# A nanobody against a ferritin/DPS domain-containing protein

Target, a ferritin/DPS protein domain-containing protein: MATEFKDEINSNKPAAIFALMLLHEVTNAHLLHWATNSFSKHEALGEFYDSLNDKADAYVEAYMGKYGQLKIDGYPEVYSLPNTDEVAHLEDFSNNVKKVRGMLPQDSELNNLVDEIADLIDGTLYKLRFLK

Starting nanobody, numbered sequentially rather than by an antibody scheme: QVQLQESGGGLVQAGGSLRLSCAASGSSSTFDVMDWDRQAPGKQRELVATITRSLKANYADSVKGRFTISRDNAKNTVYLQMNSLKPEDTAVYYCNAMQLYLGGYPKNYWGQGTQVTVSS

Folding the sequences together gives this model.
């Protein structure tokens, strides 16, 4: 089980990894949304994880439409708890998206969907940094 | 434990060249992505160039055509050849190695940084 699962992941399933990274982030942003005492951060993070969930679904479904069903046949890692500094957390997530997207198919319509995720991150960082 | 060590920074005149190296130790596995980031004083850290284990490279627009990233998977080492340097390239340059894990949240390992200063 563990060997077969690792071989499939290691055999270059970057879209499956990206999908799990996005869903992991939806949960982390939800946790930050609950943890904050700031009303403005609470609202920004709430909008963020809702929108991210929708954009993750849009990407994965478009990907599967072009390339077939994603296969994730193993046990996920435990969740990594988020950095309680919300700006630092989203900056890290932004960097991870930038690094992982180079491993995804470069079809323009898929890249547009990743651009929408990048845009969502940037808009949320604006809210977290500047709005009270 | 994984450790990254950058080298090759320094002072150079505009138009000059430098080659940065970053060696990773403490891992027997090839990293999925290695990259160079930079941070100038008072600015946010920016991604400069990435390279995958299959040697696919991507560049920030500000450095395209002037910088070349490469890697040696056997040595777990990434390089940045910086040509036609401009004062705007002055920054601390950081190496990063990214390992993808089951569960989808990547693990990133950062170096301590090396200073690049480009004089006019």
């Amino acid at each position: 089980m563990a060997t077969e699962f690792k071989d499939e992941i290691n055999s270059n399933k970057p879209a499956a990894i990206f999908a799990l990274m996005l869903l992991h982030e939806v949960t982390n942003a939800h946790l930050l949304h609950w943890a904050t005492n700031s009303f403005s951060k609470h609202e920004a993070l709430g909008e963020f994880y809702d929108s991210l969930n929708d954009k993750a679904d849009a990407y994965v479904e478009a990907y599967m439409g072009k390339y077939g069903q994603l296969k994730i046949d193993g046990y996920p890692e435990v969740y990594s708890l988020p950095n309680t500094d919300e700006v630092a957390h989203l900056e890290d997530f932004s960097n991870n998206v930038k690094k992982v997207r180079g491993m995804l198919p470069q079809d323009s319509e898929l890249n547009n969907l990743v651009d929408e995720i990048a845009d969502l991150i940037d808009g949320t960082l604006y809210k977290l940094r500047f709005l009270k | 434990q994984v450790q990254l060590q950058e080298s090759g920074g320094g002072l150079v005149q505009a138009g000059g060249s430098l080659r940065l190296s970053c060696a990773a130790s403490g891992s027997s596995s090839t990293f999925d992505v290695m990259d160079w980031d930079r941070q100038a004083p008072g600015k946010q850290r920016e991604l400069v160039a990435t390279i995958t284990r299959s040697l696919k490279a991507n560049y920030a627009d500000s450095v395209k055509g002037r910088f070349t990233i490469s890697r040696d998977n056997a040595k777990n080492t990434v390089y940045l050849q910086m040509n036609s340097l401009k004062p705007e390239d002055t920054a601390v340059y950081y190496c990063n190695a990214m390992q993808l894990y089951l569960g989808g949240y990547p693990k990133n390992y950062w170096g301590q940084g090396t200073q690049v200063t480009v004089s006019s």

All structures and binding effects described here were predicted by computer, not measured.

## Binder Asp35 and the CDR3 loop

The starting nanobody served as the first template. The first variant, D35E, lengthened the binder's Asp35, a CDR1 residue that lay against the target's Lys99 and formed a salt bridge with it. Predicted binding seemed far weaker than for the template. The variant could not be placed reliably on the target. Glutamate keeps the negative charge, so its extra length was the likely difficulty.

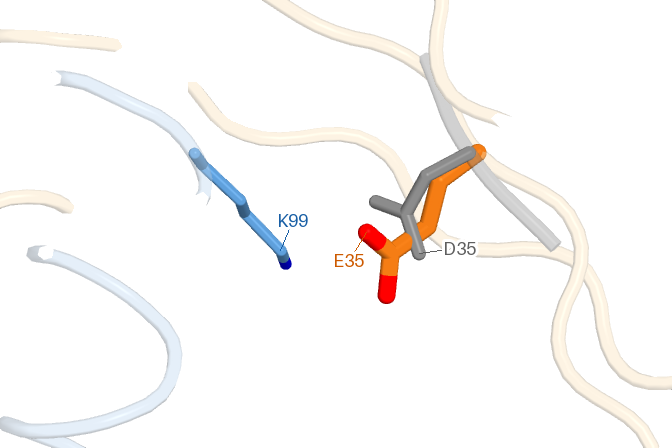
D35E beside target Lys99, with the old side chain in gray, the new one in orange and target residues in blue. Each close-up shows one of several predicted models, with close polar atoms joined by dashes; a bond that most other predictions lack is treated as absent in the text.

P106E replaced a CDR3 proline that rested against target Met21 and Asn96. The mutation made predicted binding much weaker. No dependable bound structure emerged, but a charged side chain may be costly to bury beside a methionine.

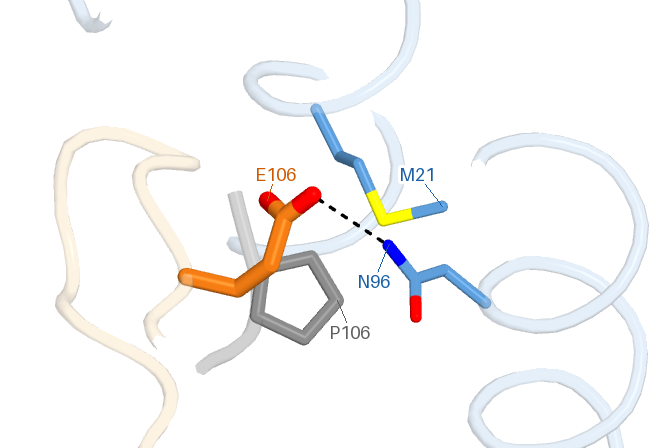
P106E with target Met21 and Asn96.

The next variant combined T52S, Y105S and N108D. In CDR2, Thr52 had touched target Met103. In CDR3, Tyr105 had leaned on target His24 and hydrogen-bonded to Glu25, while Asn108 had hydrogen-bonded to target Asn96 and Lys99. Modelled binding after these mutations was far weaker, and the binder's position became uncertain. The serines offered less surface and the aspartate lacked an amide donor, but their effects could not be separated.

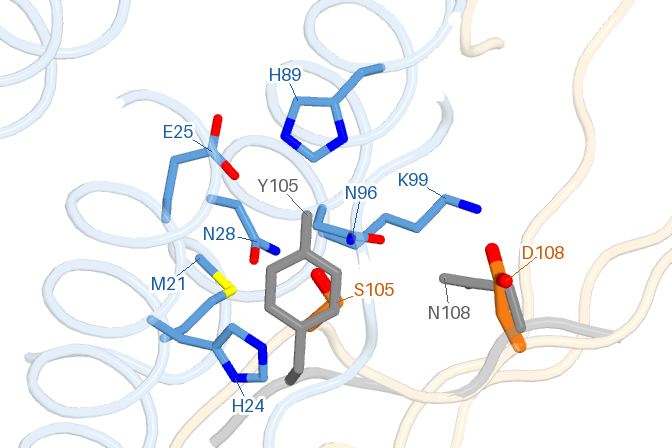
Y105S and N108D laid onto the template's pose, near target His24, Glu25, Asn96 and Lys99.

D35T, M98E and P106S together altered the binder's Asp35 and Met98, both in contact with target Lys99, and its Pro106, next to target Met21 and Asn96. The prediction put binding sharply down. No trustworthy complex was found. A new acid at position 98 apparently could not make up for the combined loss of the aspartate, methionine and proline.

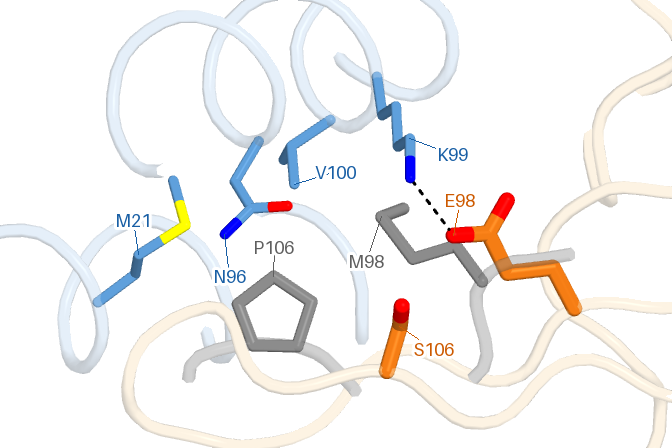
M98E and P106S with target Met21, Asn96, Lys99 and Val100.

P106T again removed the proline lying against target Met21 and Asn96. Against the template, the variant was computed to be about equivalent, and it was not kept. Thr106 hydrogen-bonded to target Asn96, perhaps offsetting the lost packing. Proline was therefore not essential here, and compact, neutral threonine seemed to fit where glutamate had not.

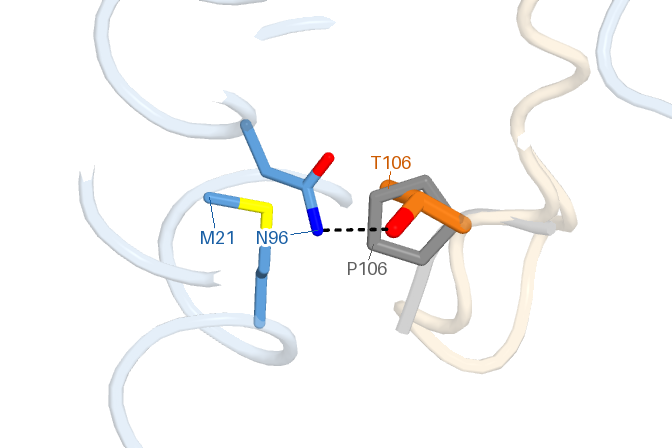
P106T with target Met21 and Asn96.

Y105F removed the hydroxyl from the binder tyrosine that touched target His24 and hydrogen-bonded to Glu25. Predicted binding seemed level with the template, which stayed in place. Phe105 still rested on His24 but had no bond to Glu25, suggesting that this bond added little in the starting design.

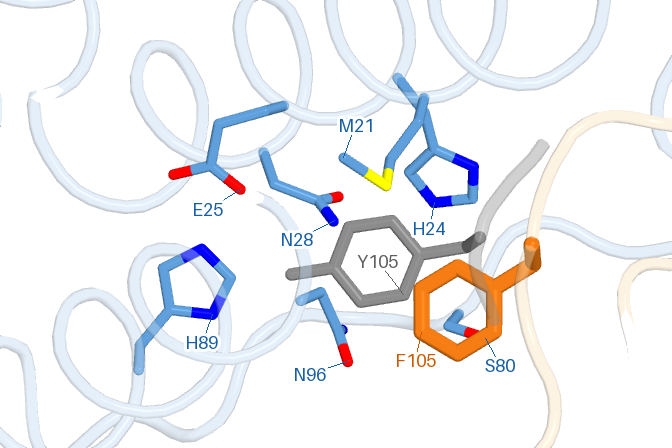
Y105F among target residues including His24, Glu25 and Asn28.

N96L, Y101H and P106H all fell in CDR3. The binder's Asn96 had hydrogen-bonded to target Lys99, Tyr101 had no consistent partner, and Pro106 had met the target's Met21 and Asn96. Together they made expected binding far weaker. The complex was too uncertain to interpret, although leucine cannot form the asparagine's hydrogen bond and histidine may be too bulky for position 106.

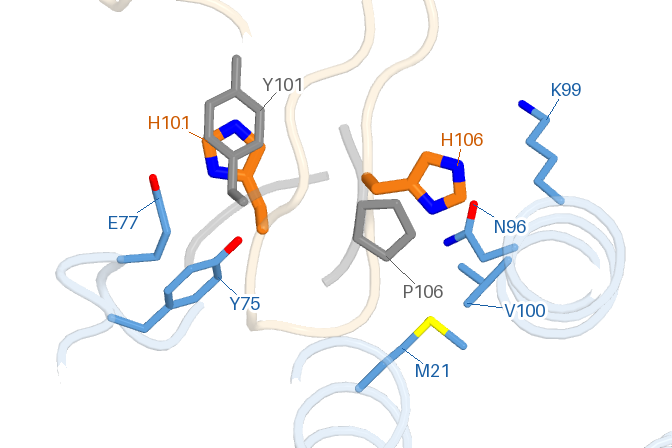
P106H and Y101H with target residues including Met21, Glu77 and Asn96.

M98P replaced the binder methionine lying along target Lys99. Computed binding after this mutation was much weaker, with no reliable placement. Proline cannot match methionine's reach along a lysine's hydrocarbon stem, and its ring and missing backbone NH may also have distorted the base of CDR3.

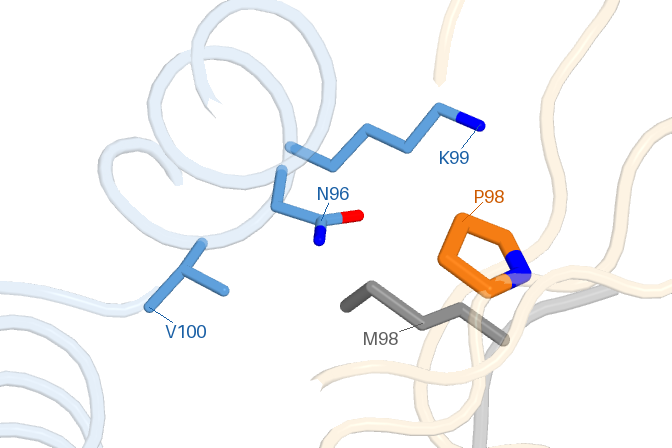
M98P laid onto the template's pose, with target Asn96, Lys99 and Val100.

Y101H was then tested alone, at a binder position with no regular hold on the target. The predicted effect on binding was essentially flat, and the template was retained. His101 only grazed target Ile17. This made the other two mutations the likelier culprits in the earlier triple variant.

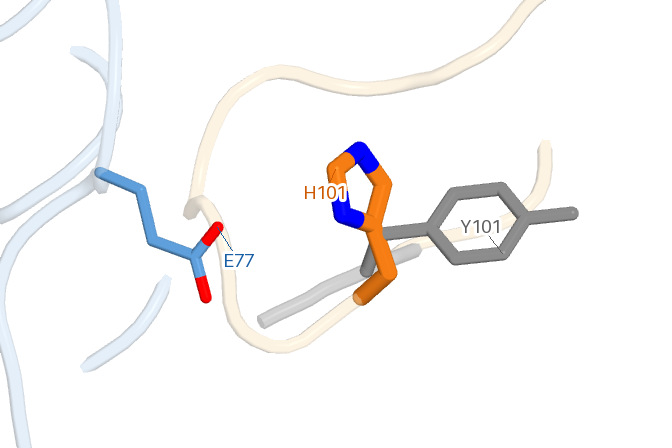
Y101H with target Glu77.

L102Y enlarged a CDR3 leucine that contacted target Phe5 and Pro76. The variant was predicted to bind better and became the new template. Tyr102 lay against a different patch, formed by target Ile17, Leu20 and Gly74. Elsewhere, binder Lys56 reached target Gln106, and binder Tyr105 gained packing with target Glu25 and a hydrogen bond to Asn28. The broad aromatic ring probably covered the hydrophobic helix face well and helped its neighbours settle.

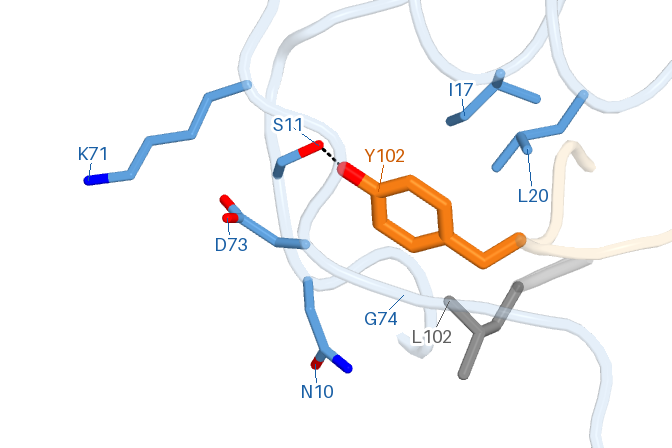
L102Y with target residues including Ile17, Leu20, Asp73 and Gly74.

## CDR1 and CDR3 against the target's helices

D35E, Y101T and Y105F were introduced into the Tyr102 template. Asp35 had paired with target Lys99 and Tyr101 had brushed target Ile17. Tyr105 had touched target His24, Glu25 and His89, with hydrogen bonds to Glu25 and Asn28. Predicted binding seemed far lower than for the template.

Glu35 kept the salt bridge, Thr101 still brushed Ile17, and Phe105 touched target His24 and Asn28 without hydrogen bonding. Binder Asn108 gained a bond to target Lys99, while binder Lys56 lost its bond to the target's Gly102 backbone. The earlier single mutations cast suspicion on D35E, although its surviving salt bridge meant that the contacts did not fully explain the drop.

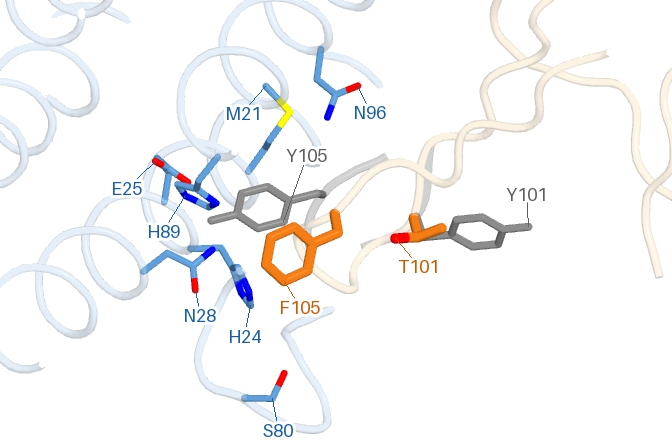
Y105F and Y101T with target residues including His24, Glu25, Asn28 and His89.

The next variant carried V33I, G104R and Y105Q. Val33 in CDR1 had rested on target Met103, Gly104 had skimmed target Met21 and His24, and Tyr105 had held the patch around target His24, Glu25 and Asn28. These mutations made modelled binding stronger, and all three were carried forward into a new template.

Ile33 reached target Val100 as well as Met103, and Arg104 lay against target His24. Gln105 hydrogen-bonded to the target's His24, Asn96 and Met21 backbone, while touching His24 and Phe93. Its flexible amide, both donor and acceptor, plausibly suited this partly polar site, though this variant could not apportion credit.

Other contacts shifted too. Binder Asp37 gained a salt bridge to target Lys99, and binder Tyr102 bonded to the target's Asp73 backbone. Binder Met98 traded target Val100 for target Asn96. The binder's own Asn96 lost its bond to target Lys99, and its Lys56 left target Gln106.

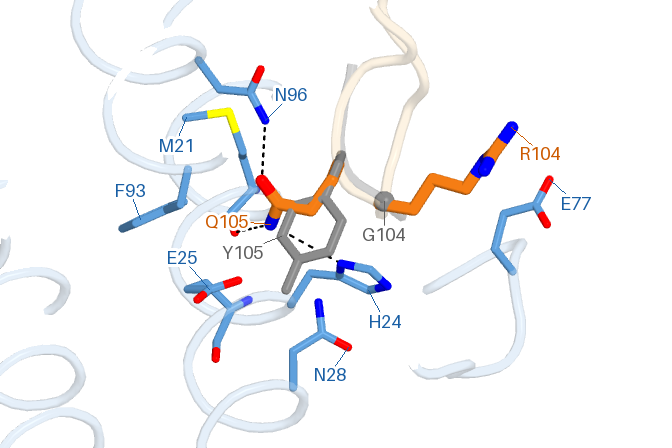
Y105Q and G104R with target residues including Met21, His24, Phe93 and Asn96.

## CDR1 and CDR2 near target Met103

T52W put a large ring in place of a CDR2 threonine that now only grazed target Met103. Expected binding after the mutation was weaker. Trp52 pressed against target Gly102 and Met103, and binder Asn96 regained its bond to target Lys99. These added contacts did not explain the decline, though the bulky ring may have strained the fit.

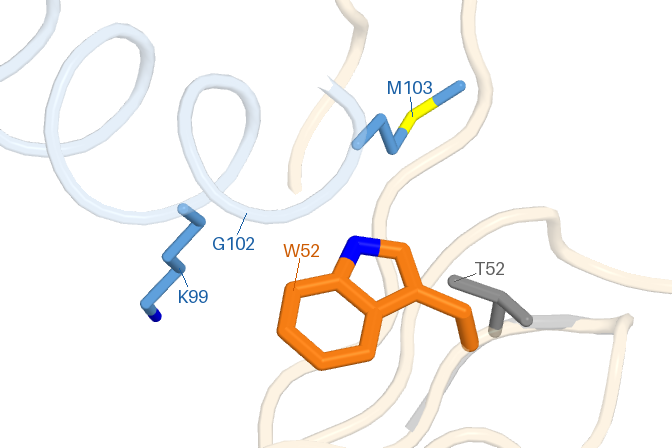
T52W with target Lys99, Gly102 and Met103.

S28D in CDR1 was combined with R53S and K56R in CDR2. Neither Ser28 nor Arg53 had a lasting partner, while Lys56 had hydrogen-bonded to the target's Gly102 backbone. The prediction left binding roughly flat, so the template stood. Asp28 and Ser53 remained unengaged, and Arg56 bonded to the backbone of target Gly102 and Met103. Binder Tyr102 gained contact with target Ile17 but lost its bond to Asp73. Either long, basic side chain seemed able to serve at position 56.

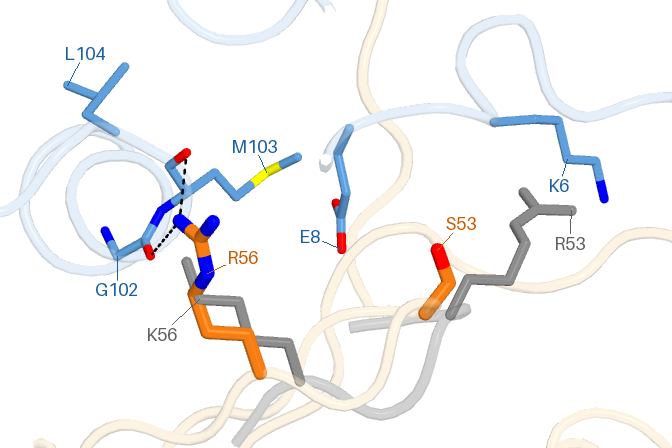
K56R and R53S with target residues including Gly102, Met103 and Leu104.

I33V shortened the binder isoleucine that spanned target Val100 and Met103. Against the template, its computed binding was far worse. Val33 kept Met103 but no longer reached Val100, and the return of binder Asn96's bond to target Lys99 did not compensate. This reversal isolated position 33: in this template, isoleucine's extra carbon mattered greatly, probably by filling a hydrophobic gap.

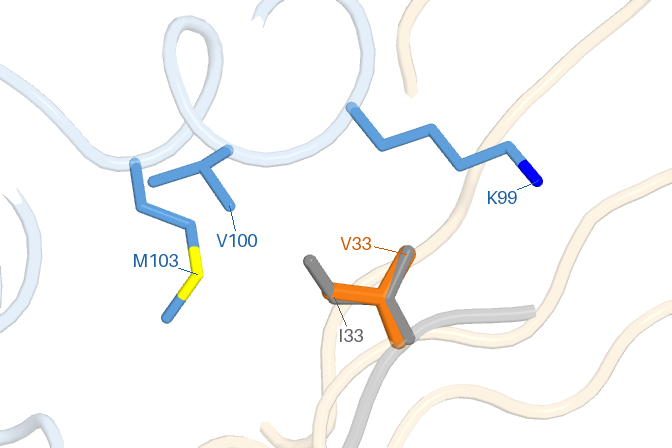
I33V with target Lys99, Val100 and Met103.

## Around target Lys99 and along CDR3

D35E, N58T and N96W were tested together. Asp35 had paired with target Lys99, Asn58 in CDR2 had hydrogen-bonded to the target's Gly102 backbone, and the binder's Asn96 had lightly touched target Asn95 and Lys99. Predicted binding seemed far below the template's. No credible complex was obtained. The loss fitted the other D35E variants, but shortening residue 58 or crowding position 96 could also have contributed.

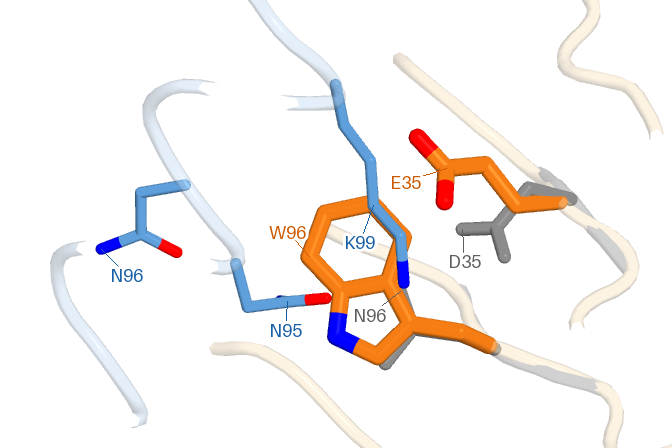
D35E and N96W laid onto the template's pose, with target Asn95, Asn96 and Lys99.

D35Y, L100P and G103D changed the partner of target Lys99, a CDR3 leucine bridging target Ile17 and Met103, and a glycine skimming target Leu20, His24 and the Tyr75–Glu77 loop. They made modelled binding much weaker, leaving the bound arrangement unresolved. Each was a plausible cause: tyrosine removed a charge, proline constrained the loop, and aspartate brought an acid near target Glu77.

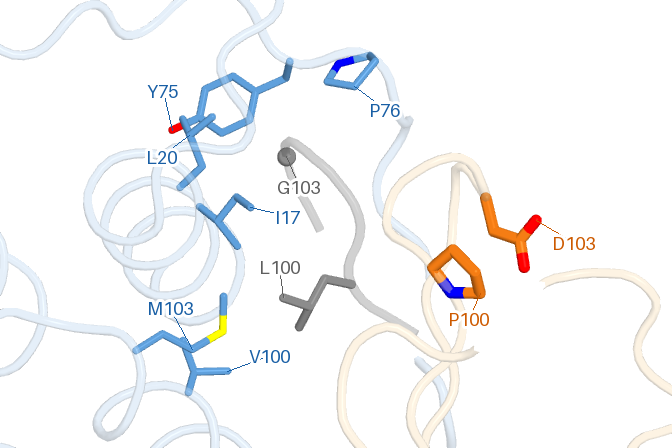
L100P and G103D laid onto the template's pose, with target residues including Ile17, Leu20, Pro76 and Met103.

I33V, Y102L and Q105Y restored three starting residues. Ile33 had covered target Val100 and Met103, and Tyr102 had touched target Leu20 and bonded to the Asp73 backbone. Gln105 had engaged target Met21, His24, Phe93 and Asn96. Predicted binding after the reversals was far weaker, and the binder could not be positioned with confidence. Arg104, the only remaining change from the start, apparently could not sustain the gain alone.

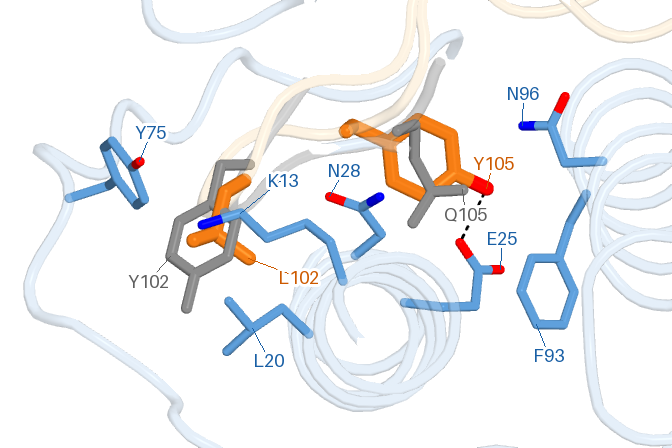
Y102L and Q105Y with target residues including Leu20, Glu25, Phe93 and Asn96.

## The assembled interface

The best design overall carried V33I, L102Y, G104R and Y105Q. It was predicted to bind far better than the starting nanobody, with moderate confidence in the modelled interface.

Final nanobody: QVQLQESGGGLVQAGGSLRLSCAASGSSSTFDIMDWDRQAPGKQRELVATITRSLKANYADSVKGRFTISRDNAKNTVYLQMNSLKPEDTAVYYCNAMQLYYGRQPKNYWGQGTQVTVSS

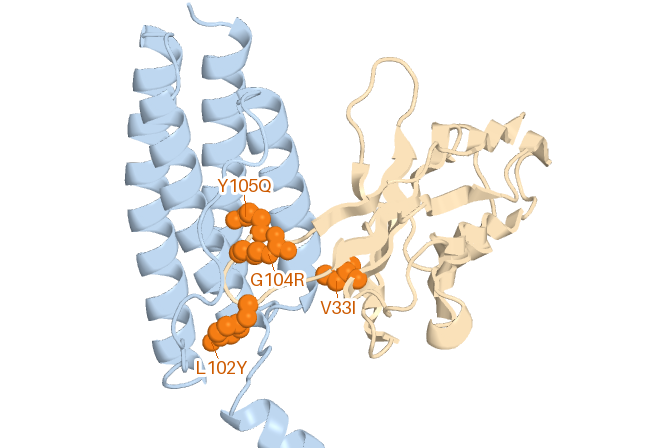
The whole final complex, with the target in pale blue, the binder in pale orange and side chains that differ from the start as orange spheres.

## What this target wants from a binder

The predictions favor surrounding target Lys99 with acidic and hydrophobic side chains. The binder's Asp35 and Asp37 supplied the charge, while Met98 and the framework residue Leu47 lay alongside. Position 35 did best as aspartate, since every variant that changed it fared much worse.

They also favor close hydrophobic packing: binder Ile33 on target Val100 and Met103, Leu100 on target Ile17 and Met103, and Tyr102 on target Leu20, within hydrogen-bonding reach of the Asp73 backbone. Near target Met21, His24 and Asn96, the preferred combination was Arg104, Gln105 and a compact, neutral residue at 106, although the first two were never tested singly. Lysine or arginine at binder position 56 could bond to the target's Gly102 backbone, and positions 28, 53 and 101 appeared tolerant of the changes tried.

The predictions argue against glutamate at binder positions 35 or 106, proline at 98, tryptophan at 52, and shortening Ile33 to valine. Extra contacts alone did not assure better predicted binding, and the favored side chains seemed to be those that matched the available space as well as the chemistry.